Target, large ribosomal subunit protein uL13: MADATTYVFDADGLIMGRLASASADILLKAAREDRDDKVIIVNAEKAIISGRPRAVLDTYHKKYELNHARKGPFFPRMPDMILKRAVRGMLPYQKKSSGRRALRNLRVEIGCPSHLSGDLPEGHQHGDDSKFRRDLPDRYIRLGDVSADLGAPAHRWTGGDQ

Starting nanobody, numbered sequentially along the chain: QVKLEESGGGSVQTGGSLRLTCAASGRTFSIFNMGWFRQAPGKEREFVSGINWLGRPLGYADSVKGRFTISRDNAKNTVDLQMNSLKPEDTAIYYCAAGLDDEPSDEPEDYNYWGQGTQVTVSS

Co-folded model of the target and the binder:
Amino acid sequence: MADATTYVFDADGLIMGRLASASADILLKAAREDRDDKVIIVNAEKAIISGRPRAVLDTYHKKYELNHARKGPFFPRMPDMILKRAVRGMLPYQKKSSGRRALRNLRVEIGCPSHLSGDLPEGHQHGDDSKFRRDLPDRYIRLGDVSADLGAPAHRWTGGDQ
Amino acid sequence: QVKLEESGGGSVQTGGSLRLTCAASGRTFSIFNMGWFRQAPGKEREFVSGINWLGRPLGYADSVKGRFTISRDNAKNTVDLQMNSLKPEDTAIYYCAAGLDDEPSDEPEDYNYWGQGTQVTVSS
Repeated sequence: MADATTYVFDADGLIMGRLASASADILLKAAREDRDDKVIIVNAEKAIISGRPRAVLDTYHKKYELNHARKGPFFPRMPDMILKRAVRGMLPYQKKSSGRRALRNLRVEIGCPSHLSGDLPEGHQHGDDSKFRRDLPDRYIRLGDVSADLGAPAHRWTGGDQ
Repeated sequence: QVKLEESGGGSVQTGGSLRLTCAASGRTFSIFNMGWFRQAPGKEREFVSGINWLGRPLGYADSVKGRFTISRDNAKNTVDLQMNSLKPEDTAIYYCAAGLDDEPSDEPEDYNYWGQGTQVTVSS
């Protein structure tokens, strides 16, 4: 069994869809090569979504409203779960065990756990965001603000600095 | 509920190109995963390509890899299939399909809404 690597991404300022795609690519490559590489995403609430805030909010409210009239997995309100759902939607989760294995190796956090701030533990490295970290677009909204607008308890990531 | 209309089909010589467009009615387009399927005479409907609601291509059938490109524009409520280097075996009715969320798939039964199809004919 080859050594497993844990990749740590800081979501602050990263476009959510691109971060999700990069995370899915890492996890699927590892699964194809029979490795247990992991991805940890921190500061999920600080990820950004490009576009006019009202248009983005309309999309996410429509996703959430489907929960009222459908069967199957409900769309979440919390930022870590929305970001995890974005990655899940890029994996063959339902059809292939490699997609389910990939998803098990993903962790998404609100805020940054203390052991991942500063120097990373052995076996961890910073994920490479150089290909998709960009200047902030003219119009964007933070994932935490999308969550708050959906009714999630925003104090969990805005007022919890004690 | 979404209604889908395909356009851009037609006849073209081998080696030619066509661009198919699927236009969706309504503001709900931005929540759907989208797929292109095709059905040749006497054959079962087969997956061509898909793209999730966040804009990531979900894959391409092996027979079209490198020749076809899927894209979407949520502002225009469209999904496009650019088809280059067309071959006679690409001749089929092409269908646009929309699926509700979280189940990216190359299986037709995973899609909830379908267009009426557009004919593509590639002559030798």

The site comprised helical target residues around Gly17, Thr59 to Leu66 and Arg85 to Met90, with adjoining loops bearing Phe75 and Leu91 to Lys95. All structures and effects described here are unverified predictions from a structural model, not measurements.

Step 1 introduced S105E in CDR3, where Ser105 grazed target Lys95. The variant's predicted binding resembled that of the starting design, which remained the running best. Glu105 formed a salt bridge with Lys95, perhaps offset by the loss of binder Ile31's backbone hydrogen bond to target Lys63.

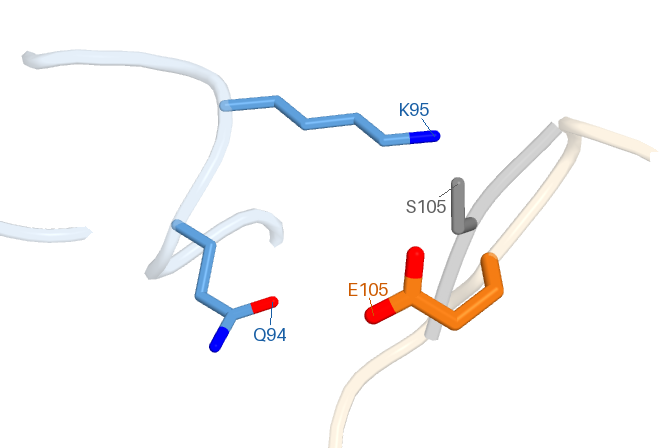
S105E beside target Gln94 and Lys95, with the old side chain gray, the new one orange and target residues blue. Each close-up shows one of several predicted models, with close polar atoms joined by dashes; the text follows the consensus of the predictions, so the two can differ.

Step 2 made the CDR3 replacements P104F/E107D/N112Q. Pro104 had brushed target Gly89 and Leu91, Glu107 had brushed Lys95, and Asn112 had no stable contact. The set produced a predicted gain in binding and became the running best. Contacts remained marginal and did not explain the gain.

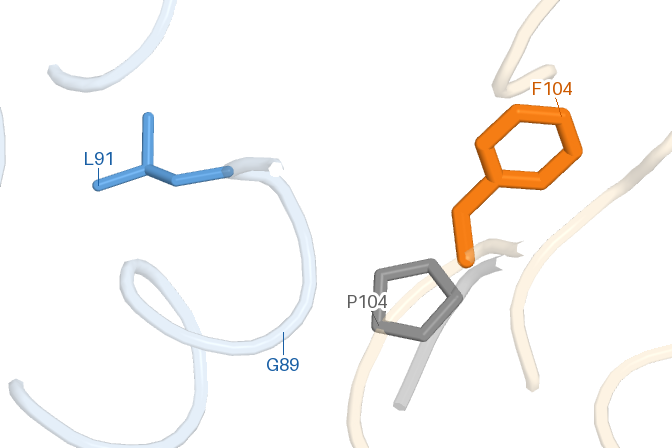
P104F with target Gly89 and Leu91.

Step 3 tested T28V/W53L/S105Y. Binder Thr28 had no stable contact and Ser105 grazed target Lys95, whereas Trp53 in CDR2 lay against target Thr59, Tyr60, Lys63 and Phe75. The set strongly disfavored predicted binding. No reliable pose emerged; leucine may have been too small to cover the tryptophan's patch.

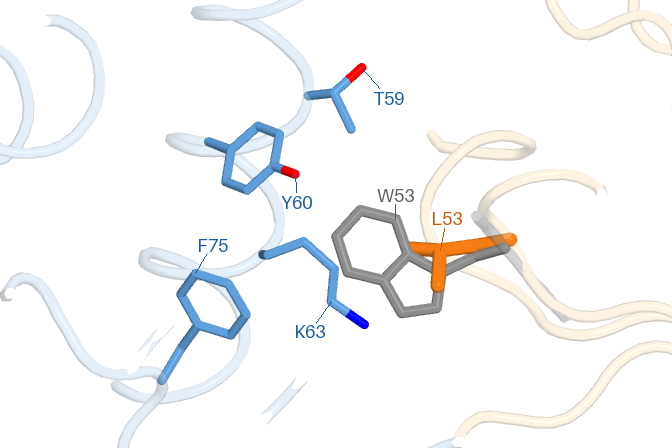
W53L, overlaid on the earlier pose, with target Thr59, Tyr60, Lys63 and Phe75.

Step 4 combined L54F/R56Y/F104Y/D110S. In CDR2, Leu54 contacted target Met16, Ala86 and Met90, while Arg56 bonded to Ser21 and Asp25 and touched Met90. Binder Phe104 and Asp110 were peripheral. The predicted call was worse. Phe54 reached target Gly17, Tyr56 rested on Gly17 and Arg18, and Tyr104 made a backbone hydrogen bond with Gly89; no single cause stood out.

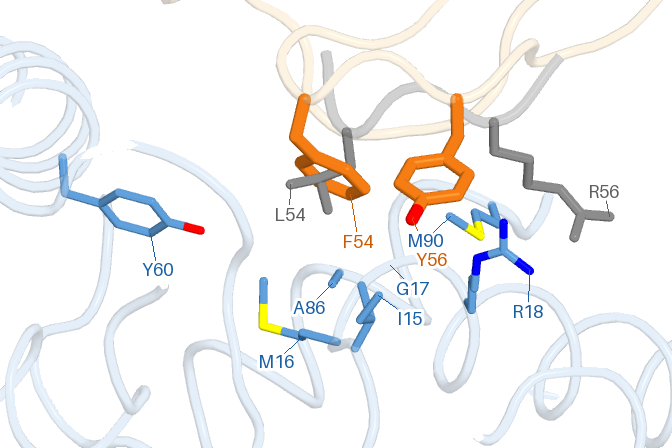
R56Y and L54F near target Met16, Gly17, Arg18, Ala86 and Met90.

Step 5 introduced T28D/I31Y/E103F. Binder Thr28 was free, Ile31 in CDR1 lay against target Thr59, Lys62 and Lys63, and Glu103 against Tyr93 and Gln94. Predicted binding trailed far behind the running best. The variant had no dependable pose, possibly because the aromatic rings crowded occupied sites.

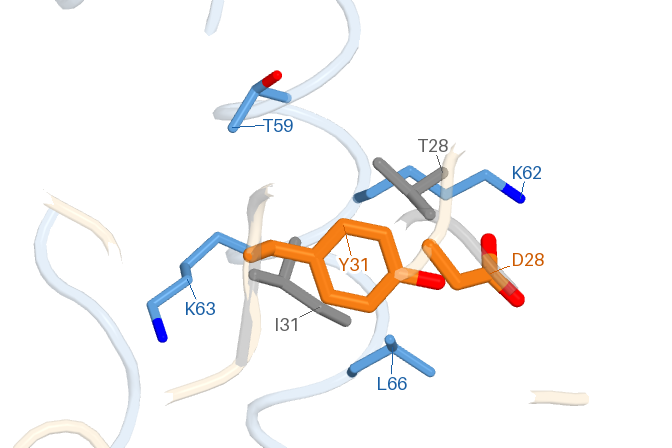
I31Y and T28D with target Thr59, Lys62, Lys63 and Leu66.

Step 6 tested T28D/I31E/R56L/L58K, altering the free Thr28, the helix contact Ile31, Arg56 with its bonds to target Ser21 and Asp25, and Leu58, which touched target Met90. The set produced a large predicted loss in binding. Its placement was uncertain, but adding charge at two hydrophobic contacts was a plausible cost.

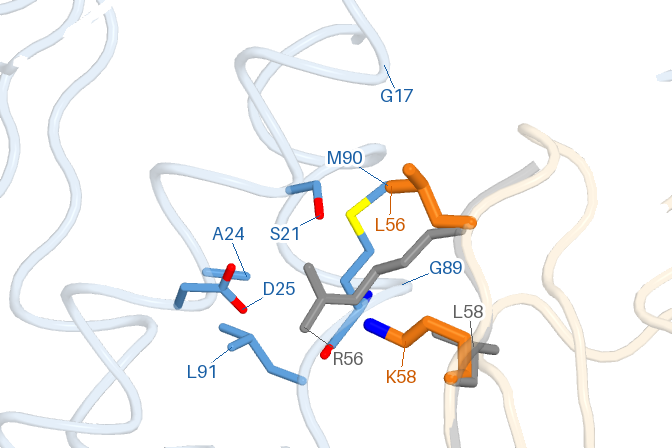
R56L and L58K, overlaid on the earlier pose, near target Ser21, Asp25 and Met90.

Step 7 made R56F alone, removing the arginine's hydrogen bonds to target Ser21 and salt bridge with Asp25. The replacement favored predicted binding and was carried forward. Phe56 lay across target Gly17, Arg18 and Met90. Glycine leaves a helix surface open, and a flat, nonpolar ring probably gained more there than the exposed polar bonds had provided.

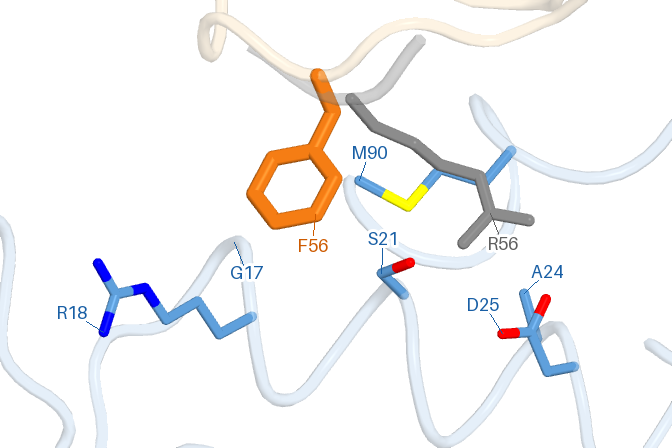
R56F with target Gly17, Arg18, Ser21, Asp25 and Met90.

Step 8 combined R27K/F56W/L100N. Binder Arg27 had no stable contact, Phe56 covered target Gly17, Arg18 and Met90, and Leu100 in CDR3 touched Leu66. The predicted call was far worse. Trp56 left Gly17 and Arg18 for Ser21, and Asn100 put a polar amide against Leu66; either could have contributed.

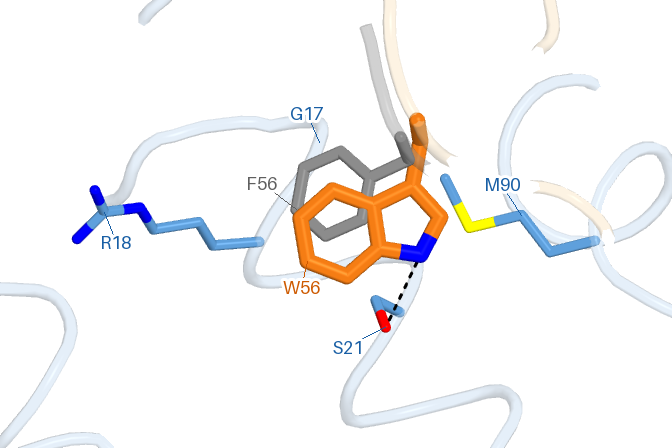
F56W with target Gly17, Arg18, Ser21 and Met90.

Step 9 introduced I31V/L54M/D102A/D110E. Binder Ile31 contacted target Lys62, Lys63 and Leu66, Leu54 touched Ala86, and Asp110 grazed Lys95. Asp102 in CDR3 formed salt bridges with target Lys63, Arg85 and Arg88. Predicted binding fell far below that of the running best. The pose shifted, Met54 moved to target Met16, and Ala102 lost the salt bridges, a likely cost beside so basic a cluster.

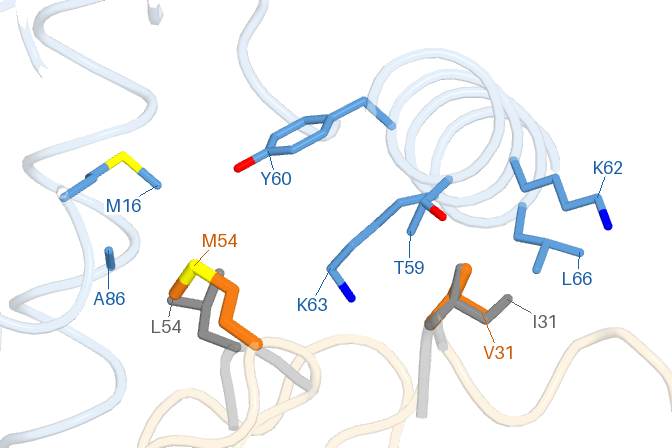
I31V and L54M near target Met16, Lys62, Lys63, Leu66 and Ala86.

Step 10 tested T28W/W53Q/D102Q/S105I. Binder Thr28 and Ser105 were peripheral, while Trp53 covered the target's Tyr60 patch and Asp102 engaged its basic cluster. The set caused a large predicted loss in binding. No credible pose was found, plausibly because the glutamines removed both an aromatic surface and a complementary charge.

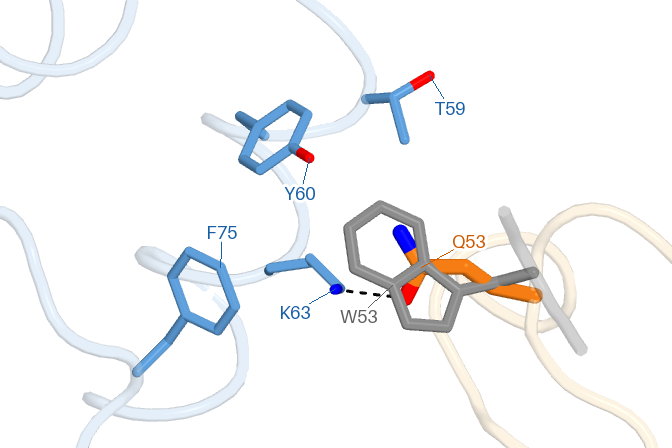
W53Q with target Thr59, Tyr60, Lys63 and Phe75.

Step 11 made R27K/T28L/S30G/D102L. Binder Arg27 was free, Thr28 brushed target Lys62, Ser30 hydrogen-bonded to Thr59, and Asp102 held its salt bridges. The set heavily disfavored predicted binding. Lys27 and Leu28 engaged target Lys62, but this apparently did not compensate for the polar bonds lost at binder positions 30 and 102.

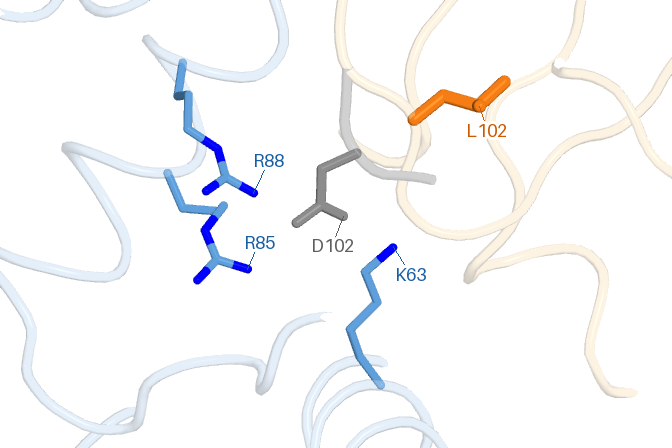
D102L with target Lys63, Arg85 and Arg88.

Step 12 isolated I31V, shortening the side chain that contacted target Lys62, Lys63 and Leu66. The predicted call was no difference, and Ile31 was retained. Valine kept that packing, though not the backbone hydrogen bond to Lys63. The loss in step 9 therefore probably arose from the other replacements.

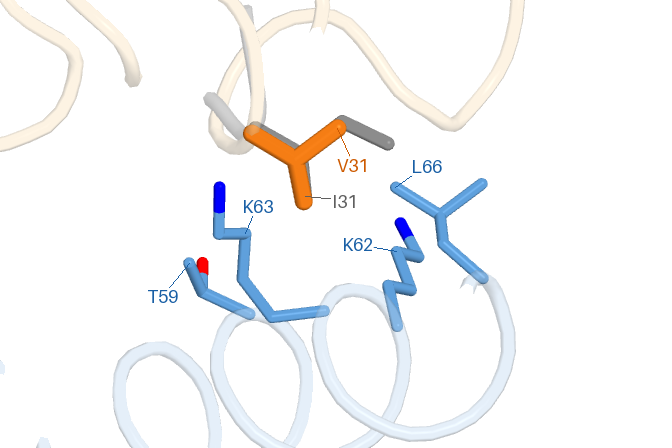
I31V with target Thr59, Lys62, Lys63 and Leu66.

Step 13 combined T28Q/N52M/E103Q. Binder Thr28 and Asn52 grazed target Lys62 and Met90, respectively, while Glu103 lay against Tyr93 and Gln94 and hydrogen-bonded to the latter's backbone. Predicted binding trailed that of the running best. Gln103 kept the packing without the bond, binder Phe56 lost target Arg18, and binder Asp102 lost target Lys63, suggesting a cost spread across the interface.

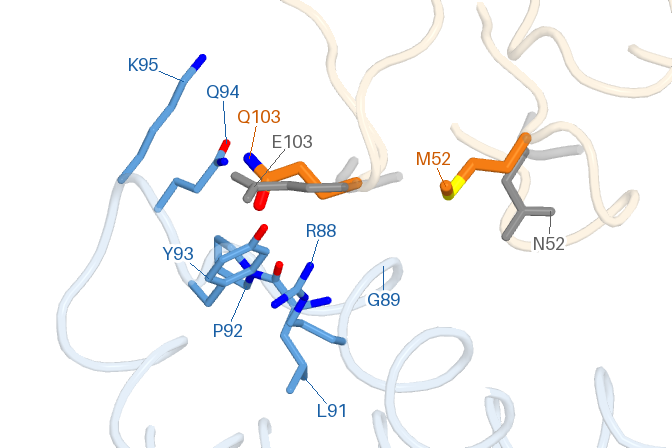
E103Q and N52M near target Gly89, Tyr93 and Gln94.

Step 14 introduced F56D/P57T/D102E, replacing the ring over target Gly17 and Arg18, the noncontacting Pro57 and the salt-bridging Asp102. The set produced a large predicted loss in binding. The pose was unresolved; loss of the ring, an altered CDR2 backbone or glutamate's extra length could have been responsible.

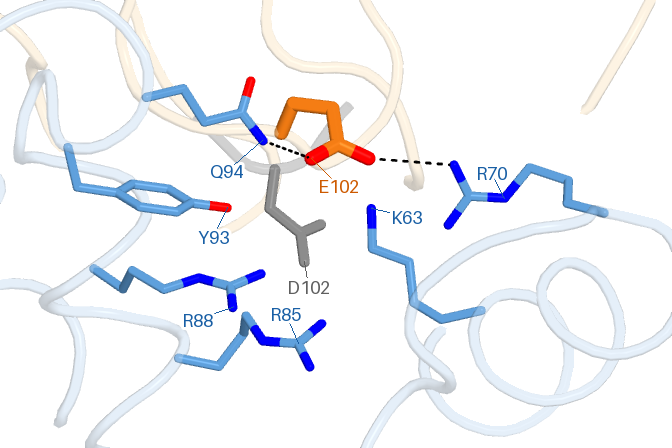
D102E near target Lys63, Arg85 and Arg88.

Step 15 tested I31W/L54V/L100F. Binder Ile31 and Leu100 both contacted target Leu66, with Ile31 also against Lys62 and Lys63, while Leu54 touched Ala86. The set strongly disfavored predicted binding. It yielded no reliable pose, perhaps because the larger rings overfilled the space around Leu66.

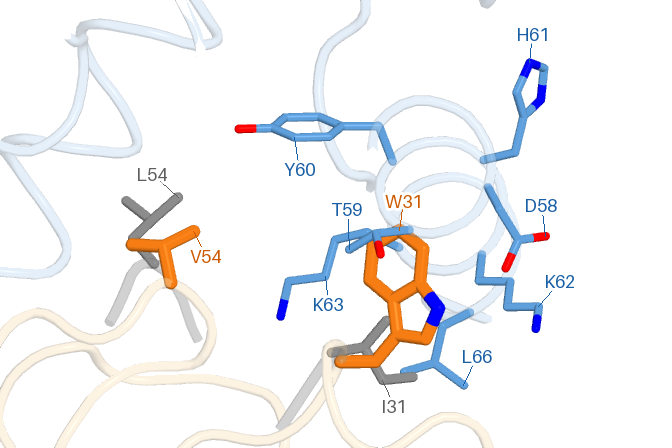
I31W and L54V, overlaid on the earlier pose, near target Thr59, Tyr60, Lys62, Lys63 and Leu66.

Step 16 made L100W alone, at the leucine touching target Leu66. The predicted call was far worse. Trp100 kept Leu66 and reached target Arg70, while binder Asp106 lost a salt bridge with target Lys95. The bulky indole may have disturbed how CDR3 sat, despite the added contact.

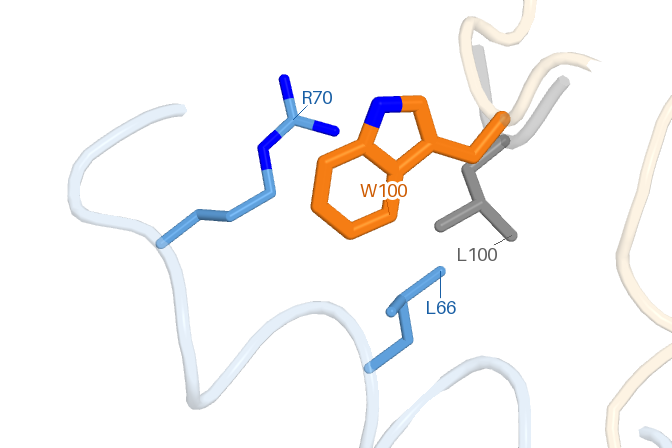
L100W with target Leu66 and Arg70.

Step 17 combined L58P/G99R/E103G/Y111F. Binder Leu58 touched target Met90 and Glu103 engaged Tyr93 and Gln94; Gly99 and Tyr111 had no stable contacts. Predicted binding surpassed that of the running best, and the set was kept. Pro58 left the interface and Gly103 only skimmed it, but binder Phe104 gained a backbone hydrogen bond with target Leu91 and packing against Pro92. Binder Asp110 replaced Asp106 in pairing with target Lys95. Glycine may have let CDR3 settle closer, although no replacement was isolated.

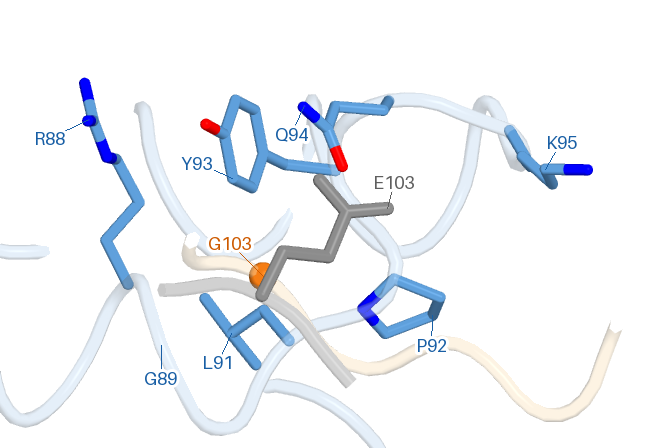
E103G beside target Arg88, Gly89 and Leu91 to Lys95.

The best design overall carried the replacements from steps 2, 7 and 17: QVKLEESGGGSVQTGGSLRLTCAASGRTFSIFNMGWFRQAPGKEREFVSGINWLGFPPGYADSVKGRFTISRDNAKNTVDLQMNSLKPEDTAIYYCAARLDDGFSDDPEDFQYWGQGTQVTVSS

Its predicted binding was far better than that of the starting design, with moderate confidence in the modelled interface.

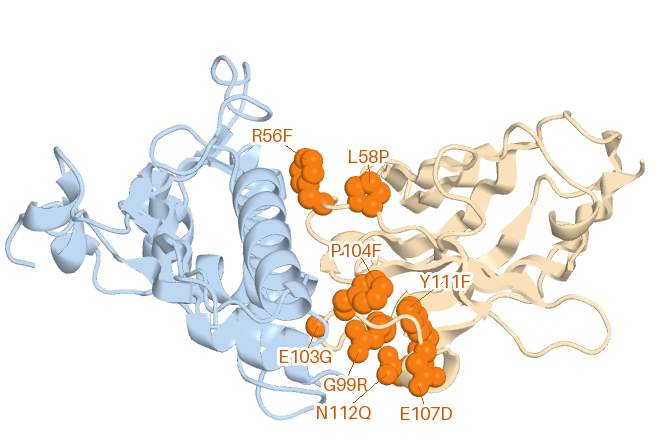
The final complex, with the target pale blue, the binder pale orange and side chains that differ from the start as orange spheres.

For this target, the predictions favored phenylalanine at binder position 56, over target Gly17 and Arg18, and leucine rather than tryptophan at 100, against Leu66. Position 31 accepted isoleucine or valine beside target Lys62, Lys63 and Leu66. These preferences rested on single replacements.

Combined replacements further suggested keeping binder Trp53 on the target's Tyr60 and Phe75 patch, Leu54 by Met16 and Ala86, Ser30 bonded to Thr59, and Asp102 at the basic cluster around Arg88. The favored CDR3 placed Gly103 and Phe104 along target Gly89 to Pro92, with Asp107 and Asp110 paired to Lys95. The predictions argued against bulky aromatics at binder positions 31 and 100, and against sets that replaced Trp53 or Asp102.